Engineer: The target is a type II toxin-antitoxin system RelE/ParE family toxin from Campylobacterota.

Target sequence: MKILCTETFEKQLKHILKPMANQNFEDTKKFKTYLDTILINIPTKAAKYKKSVYYDNENVKDVEYEQYTIVFYIDELNNSYVILGIFDKNN

Starting minibinder sequence: QSLRVYAFESKEELLFWSDLVFISVLNPGNKEAEKLKSSFKDSPDELSKKQKKIVKSMNKPKKKIGLNQ

Co-folded model of the target and the binder:
């Protein structure tokens, strides 16, 4: 079982974390800690998440956390999970 | 425009990489953190055909995504 992250996900995550950290470092640490828990559990919880509203593909799922959406792809043939992006729903 | 991804063989590698991303946010000049993050990159040849297609589609979602970068 393999987890992959795109460079797009990295860029989007940095764009979220930068202003958050400038505003409140402790809240940013809490957000980051909980996000880590979501990411490491994607393989075990993948079946619980709903089909993405942003992509027309049955194997692309959305994870909702506060105002943020994390989008990931389930590649059953390669037993892998590709974390595609993270964004603020209100933007 | 290389379709490079970070690849993790364990949750511990993912968590370490995530910490490096956070360090890079806090200290953008930390070249050691950037070097360590890059060590997790796979080449485009490791992505399946379906994975490449999905990764490329991130630029053209079905619905508008409020991305400011």

Analyst: All structures and changes in binding here are computed predictions, unconfirmed by measurement.

Engineer: Could Arg4Asn + Glu34Trp boost the binder's affinity for the target?

Analyst: No, predicted binding stays about level. Asn4 forms a backbone hydrogen bond with target Glu7, which the arginine only grazes, but Trp34 gives up a salt bridge to target Lys14. Gain and loss may cancel. The starting sequence remains the working design.

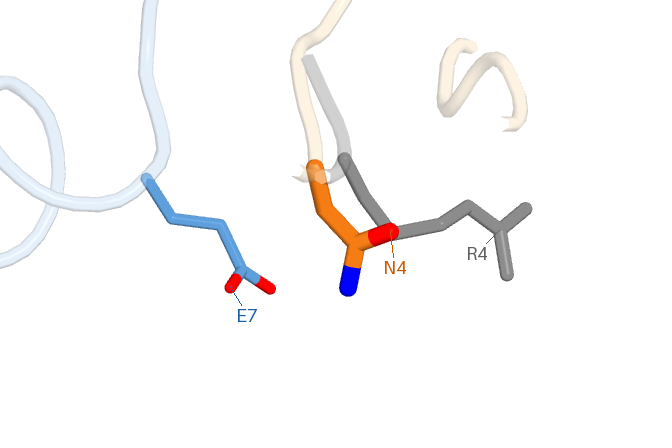
Arg4Asn beside target Glu7, with the old side chain gray, the new one orange and target residues blue. The close-ups each come from a single predicted structure, whose polar contacts are dashed; the text counts only contacts that most of the models share.

Engineer: Is the interaction likely to be reinforced by Trp17Met?

Analyst: No, it is predicted to be undermined. Trp17, on the binder's first helix, lies against target Cys5, Phe9 and Glu10, whereas methionine only brushes Glu10. The broad ring probably covers a surface that a thin chain cannot, so Trp17 stays.

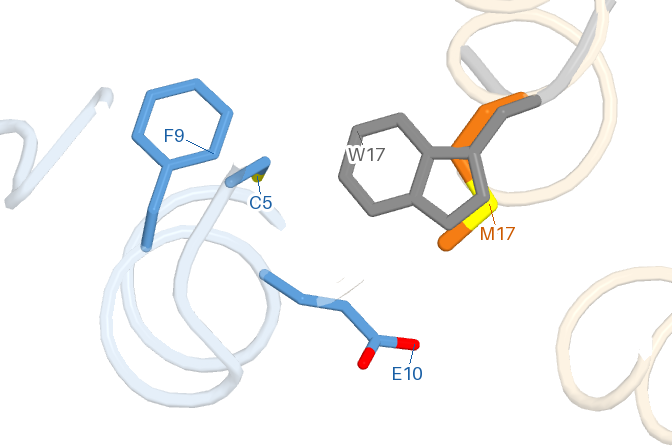
Trp17Met with target Cys5, Phe9 and Glu10.

Engineer: Would Arg4Thr + Val55Ile + Pro61Ile make binding worse or better?

Analyst: Better, by prediction, and this becomes the working design. Thr4 pairs its backbone with target Glu7. Ile55 keeps target Thr6 and adds Val82, while Ile61 settles against target Tyr54, Tyr55 and Phe87, where proline makes little contact. Fuller hydrophobic packing plausibly helps, though no swap is tested alone.

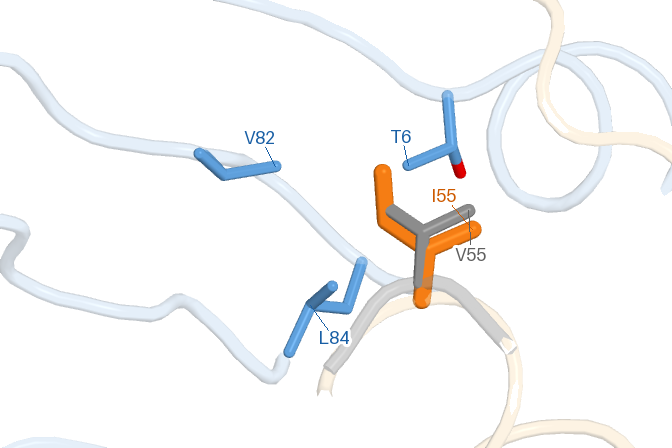
Val55Ile with target Thr6, Val82 and Leu84.

Engineer: If the Lys11Leu + Phe22His variant were made, would it lose grip?

Analyst: Yes, its predicted grip loosens greatly, and both swaps are dropped. In the working design, Lys11 rests on target Ile40, and Phe22 sits among target Phe25, Thr28, Lys29 and Lys32. The variant cannot be placed reliably, so its contacts are unknown. The more polar histidine may suit that patch poorly, but either swap could be responsible.

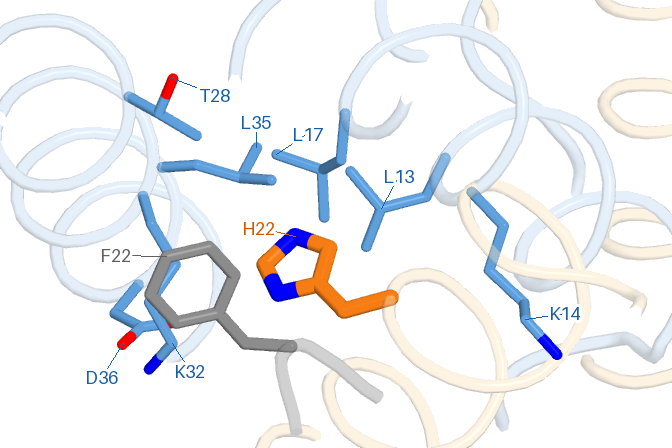
Phe22His, overlaid on the working design's pose, with target residues including Leu17, Thr28 and Lys32.

Engineer: Does Asp19Gln + Ser24Gln + Lys41Tyr weaken or strengthen the association?

Analyst: Neither, in the predictions, so the working design stands. Gln19 sheds both a salt bridge to target Lys32 and a repulsion from target Asp36. Gln24 hydrogen-bonds to target Lys14, which serine scarcely reaches, and Tyr41, like the lysine, only skims target Glu7.

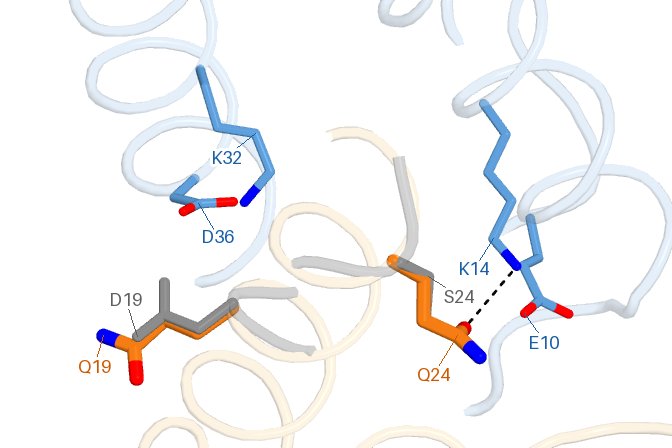
Asp19Gln and Ser24Gln with target Glu10, Lys14, Lys32 and Asp36.

Engineer: Could Val5Leu + Val21Thr + Val25Tyr boost binding?

Analyst: No, predicted binding falls sharply, and none is kept. Leu5 adds contact with target Leu4, and Tyr25 adds a hydrogen bond to the backbone of target Lys18. Thr21 keeps target Lys14 but loses Leu13. A polar group at 21 or extra bulk at 25 may unsettle the first helix, though the effects cannot be separated.

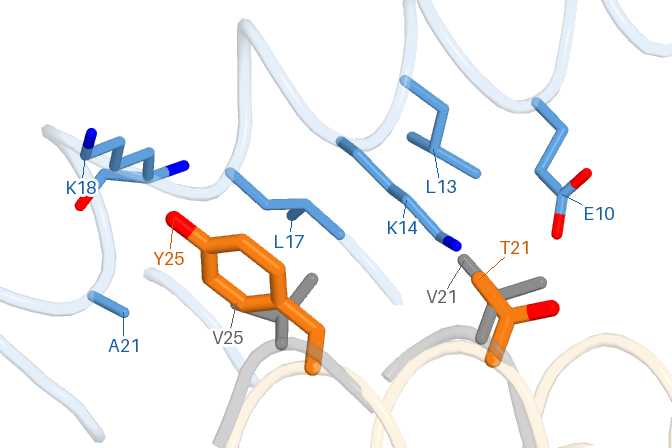
Val25Tyr and Val21Thr with target residues including Leu13, Lys14, Leu17 and Lys18.

Engineer: Is the interaction likely to be reinforced by Asp19Lys + Ile61Thr?

Analyst: No, it is expected to stay much as it is, and neither swap is adopted. Lys19 removes the attraction to target Lys32 along with the repulsion from Asp36. Thr61 loses most of isoleucine's packing against target Tyr54, Tyr55 and Phe87. Either that packing matters little or the other swap offsets it.

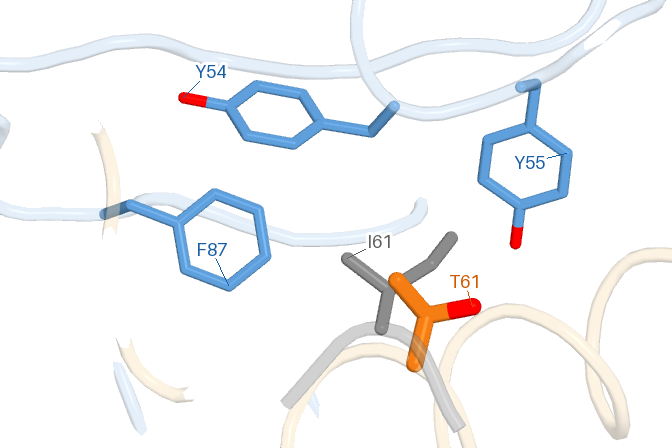
Ile61Thr with target Tyr54, Tyr55 and Phe87.

Engineer: Hypothetically, would Ser24Glu make binding worse or better?

Analyst: Neither, as modelled, so Ser24 stays. Glutamate turns a glancing contact with target Lys14 into a salt bridge, but it also approaches target Glu10. That like charge may cancel the benefit.

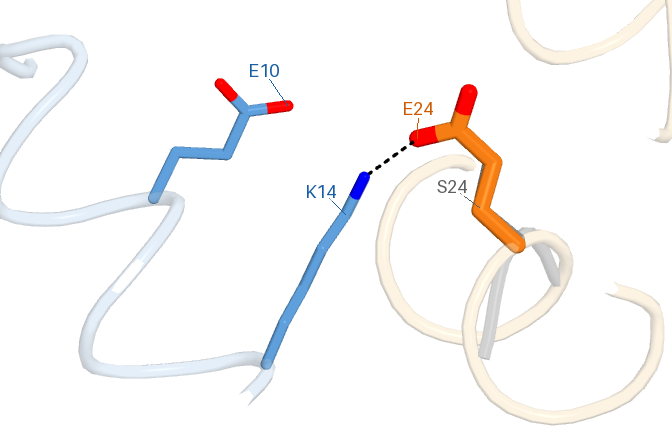
Ser24Glu with target Glu10 and Lys14.

Engineer: Would the Asp19Leu variant lose grip on the target?

Analyst: No, its predicted grip tightens, and Leu19 joins the working design. Leucine gives up the salt bridge to target Lys32, hardly touching it, but ends the repulsion from target Asp36. Binder Ser18 also gains a backbone hydrogen bond to that lysine. The designs with glutamine or lysine here share these changes without improving, albeit alongside other swaps, so the contacts do not fully explain leucine's advantage.

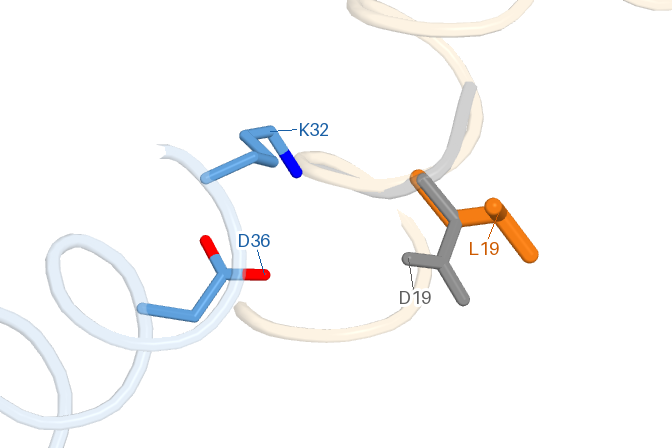
Asp19Leu with target Lys32 and Asp36.

Engineer: Does Ser57Lys weaken or strengthen the association?

Analyst: It is predicted to do neither. Both side chains lean on target Tyr55, and a salt bridge gained between binder Lys41 and target Glu7 brings no clear benefit. Ser57 stays.

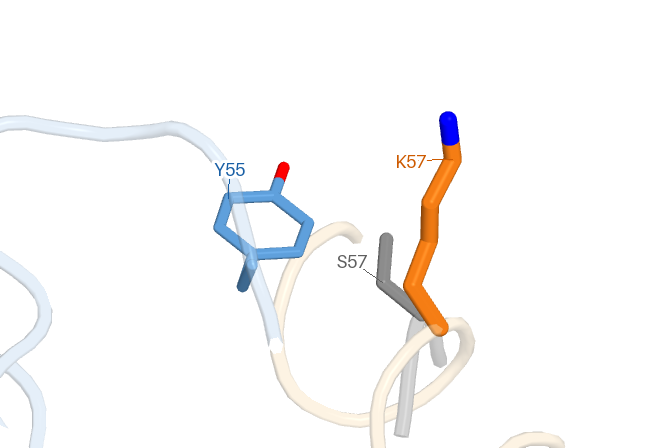
Ser57Lys beside target Tyr55.

Engineer: Could Ser24Glu + Ile54Tyr boost affinity?

Analyst: No, computed affinity drops, and the pair is set aside. Glu24 again sits near both target Lys14 and Glu10. Tyr54 keeps isoleucine's contacts with target Tyr55, Tyr73 and Leu84, adding Val60 and a hydrogen bond to Asn57. Since Ser24Glu alone is neutral in an earlier design, tyrosine is the likelier cause, perhaps fitting less comfortably despite its extra contacts.

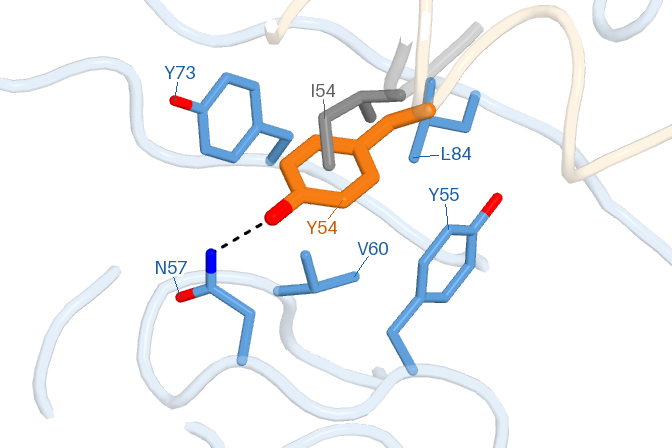
Ile54Tyr with target Tyr55, Asn57, Val60, Tyr73 and Leu84.

Engineer: Is the interaction likely to be reinforced by Leu19Trp + Ser57Leu?

Analyst: No, the predictions have it undermined, so neither carries forward. Trp19 only grazes target Lys32, as leucine does, and Leu57 meets target Tyr55, as serine does. The contacts do not explain the loss.

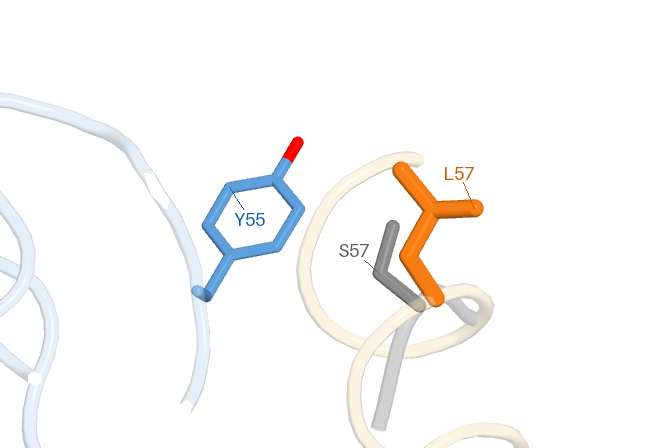
Ser57Leu beside target Tyr55.

Engineer: Would Asp42Ile + Lys62Ala make this binder worse or better?

Analyst: Better in predicted binding, and both enter the working design. Position 42 trades a faint contact with target Lys2 for one with Leu4. Lys62 just brushes target Thr8 and Gln12, whereas Ala62 tucks against target Phe87. Binder Gln69 also reaches target Asn91. A small side chain may let the third helix sit closer, but either swap could supply the gain.

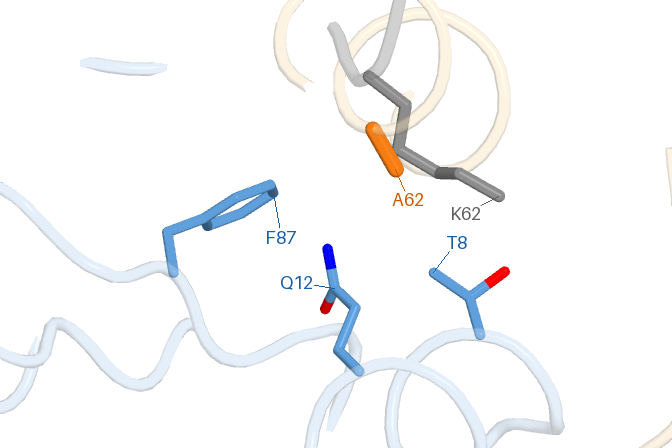
Lys62Ala with target Thr8, Gln12 and Phe87.

Engineer: If the Thr4Tyr + Tyr6Arg + Ile65Phe variant were made, would it lose grip?

Analyst: Yes, its grip is expected to loosen, so the working design is unchanged. Positions 4 and 6 keep their backbone bonds to target Glu7 and Cys5. Arg6 replaces tyrosine's packing and hydrogen bond to target Glu10 with a salt bridge, and Phe65 loses isoleucine's hold on target Phe87. The new charge pair may not repay the lost packing.

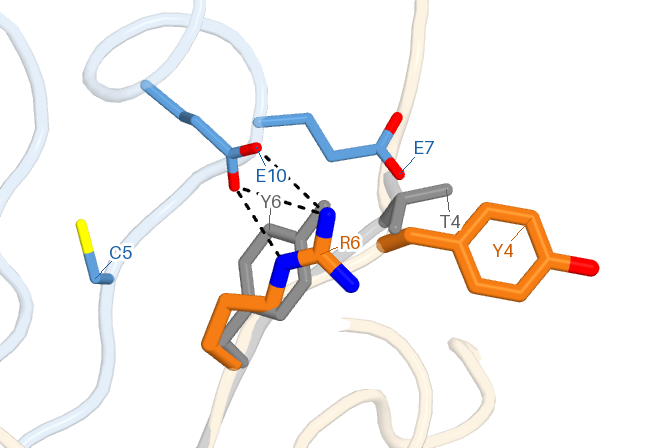
Tyr6Arg and Thr4Tyr with target Cys5, Glu7 and Glu10.

Engineer: Does Val25Leu + Ile42Gly + Leu47Tyr weaken or strengthen the association?

Analyst: It greatly weakens the predicted association, and all are discarded. Like valine, Leu25 touches target Lys14, Leu17 and Lys18. Gly42 loses a faint contact with target Leu4, while Tyr47 packs against it more fully. The contacts give no clear cause. Glycine may loosen the loop, and both designs that enlarge Val25 fare badly, though neither isolates that change.

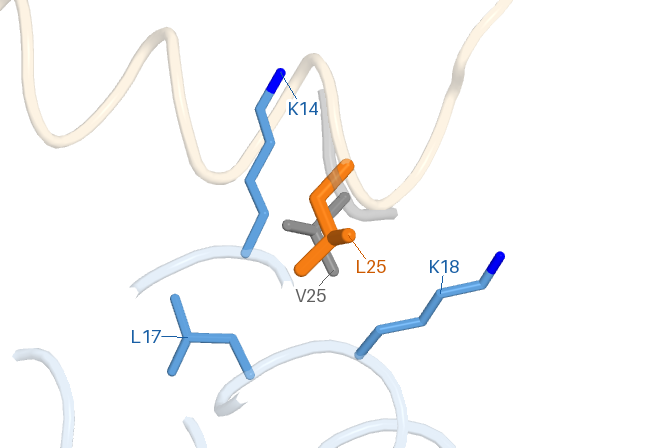
Val25Leu with target Lys14, Leu17 and Lys18.

Engineer: Could Gln69Asn boost binding?

Analyst: No, modelled binding stays level, and Gln69 remains. The shorter amide loses contact with target Asn91, suggesting that this meeting of chain ends contributes little.

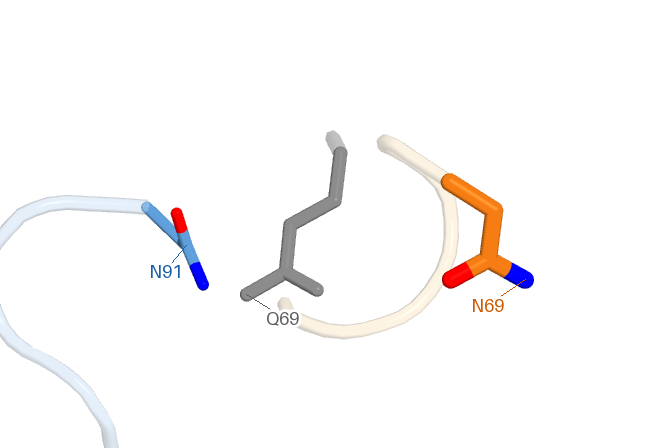
Gln69Asn with target Asn91.

Engineer: Is the interaction likely to be reinforced by Ala7Val + Ile42Val + Met58Phe?

Analyst: No, it is predicted to stay about the same, so none is kept. Val7 packs more fully against target Leu4, while Val42 loses touch with it. Phe58 keeps methionine's target partners Tyr55, Val71, Leu84 and Phe87 and adds Thr8 and Gly85, but binder Ala62 loses target Phe87. Packing seems to be redistributed without a net gain.

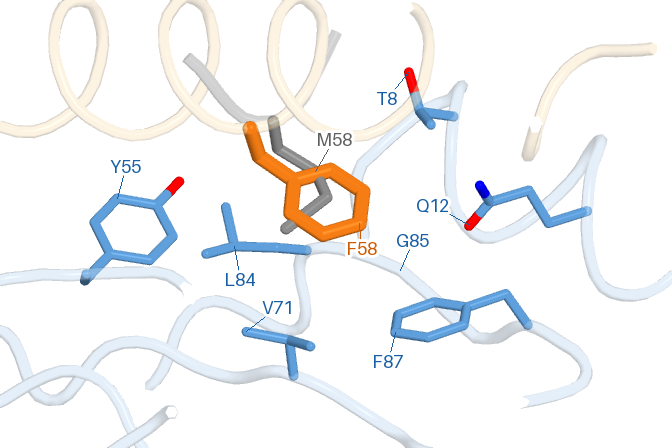
Met58Phe with target residues including Thr8, Tyr55, Val71, Leu84 and Phe87.

Engineer: Which design is best overall?

Analyst: The one carrying Arg4Thr + Asp19Leu + Asp42Ile + Val55Ile + Pro61Ile + Lys62Ala. It is predicted to bind far better than the start, with a confidently modelled interface.

Its sequence: QSLTVYAFESKEELLFWSLLVFISVLNPGNKEAEKLKSSFKISPDELSKKQKKIIKSMNKIAKKIGLNQ

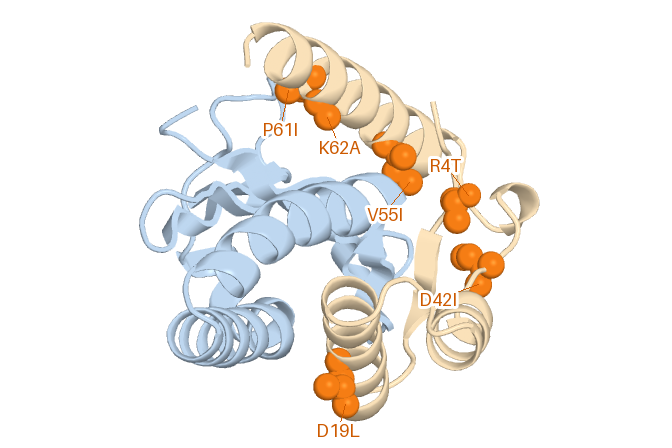
The whole final complex, with the target pale blue, the binder pale orange and side chains that differ from the start as orange spheres.

Engineer: What does this target want from a binder?

Analyst: The predictions favor a paired strand and two well-packed helices. Binder Thr4, Tyr6 and Phe8 bond through their backbones to target Glu7, Cys5 and Ile3.

On the first helix, they favor the large ring of Trp17 over target Cys5, Phe9 and Glu10, and leucine over aspartate at 19, near target Asp36. Single swaps support both choices. Grouped swaps suggest keeping aromatic Phe22 and compact, nonpolar Val21 and Val25. Binder Leu14 and Leu15 cover target Ile40, though neither is varied.

On the third helix, they favor aliphatic side chains against the target patch around Tyr54, Tyr55, Val82, Leu84 and Phe87. That means isoleucine at binder positions 54, 55, 61 and 65, alanine at 62, and methionine at 58, where phenylalanine also appears tolerated. This evidence all comes from grouped swaps.

The predictions argue against trading away the ring at 17 and, less certainly, against added bulk at 19, 25, 54 or 65, polar groups at 21 or 22, and glycine at 42. They show little reward for extra salt bridges, and appear to favor side chains that fit over those that merely touch more of the target.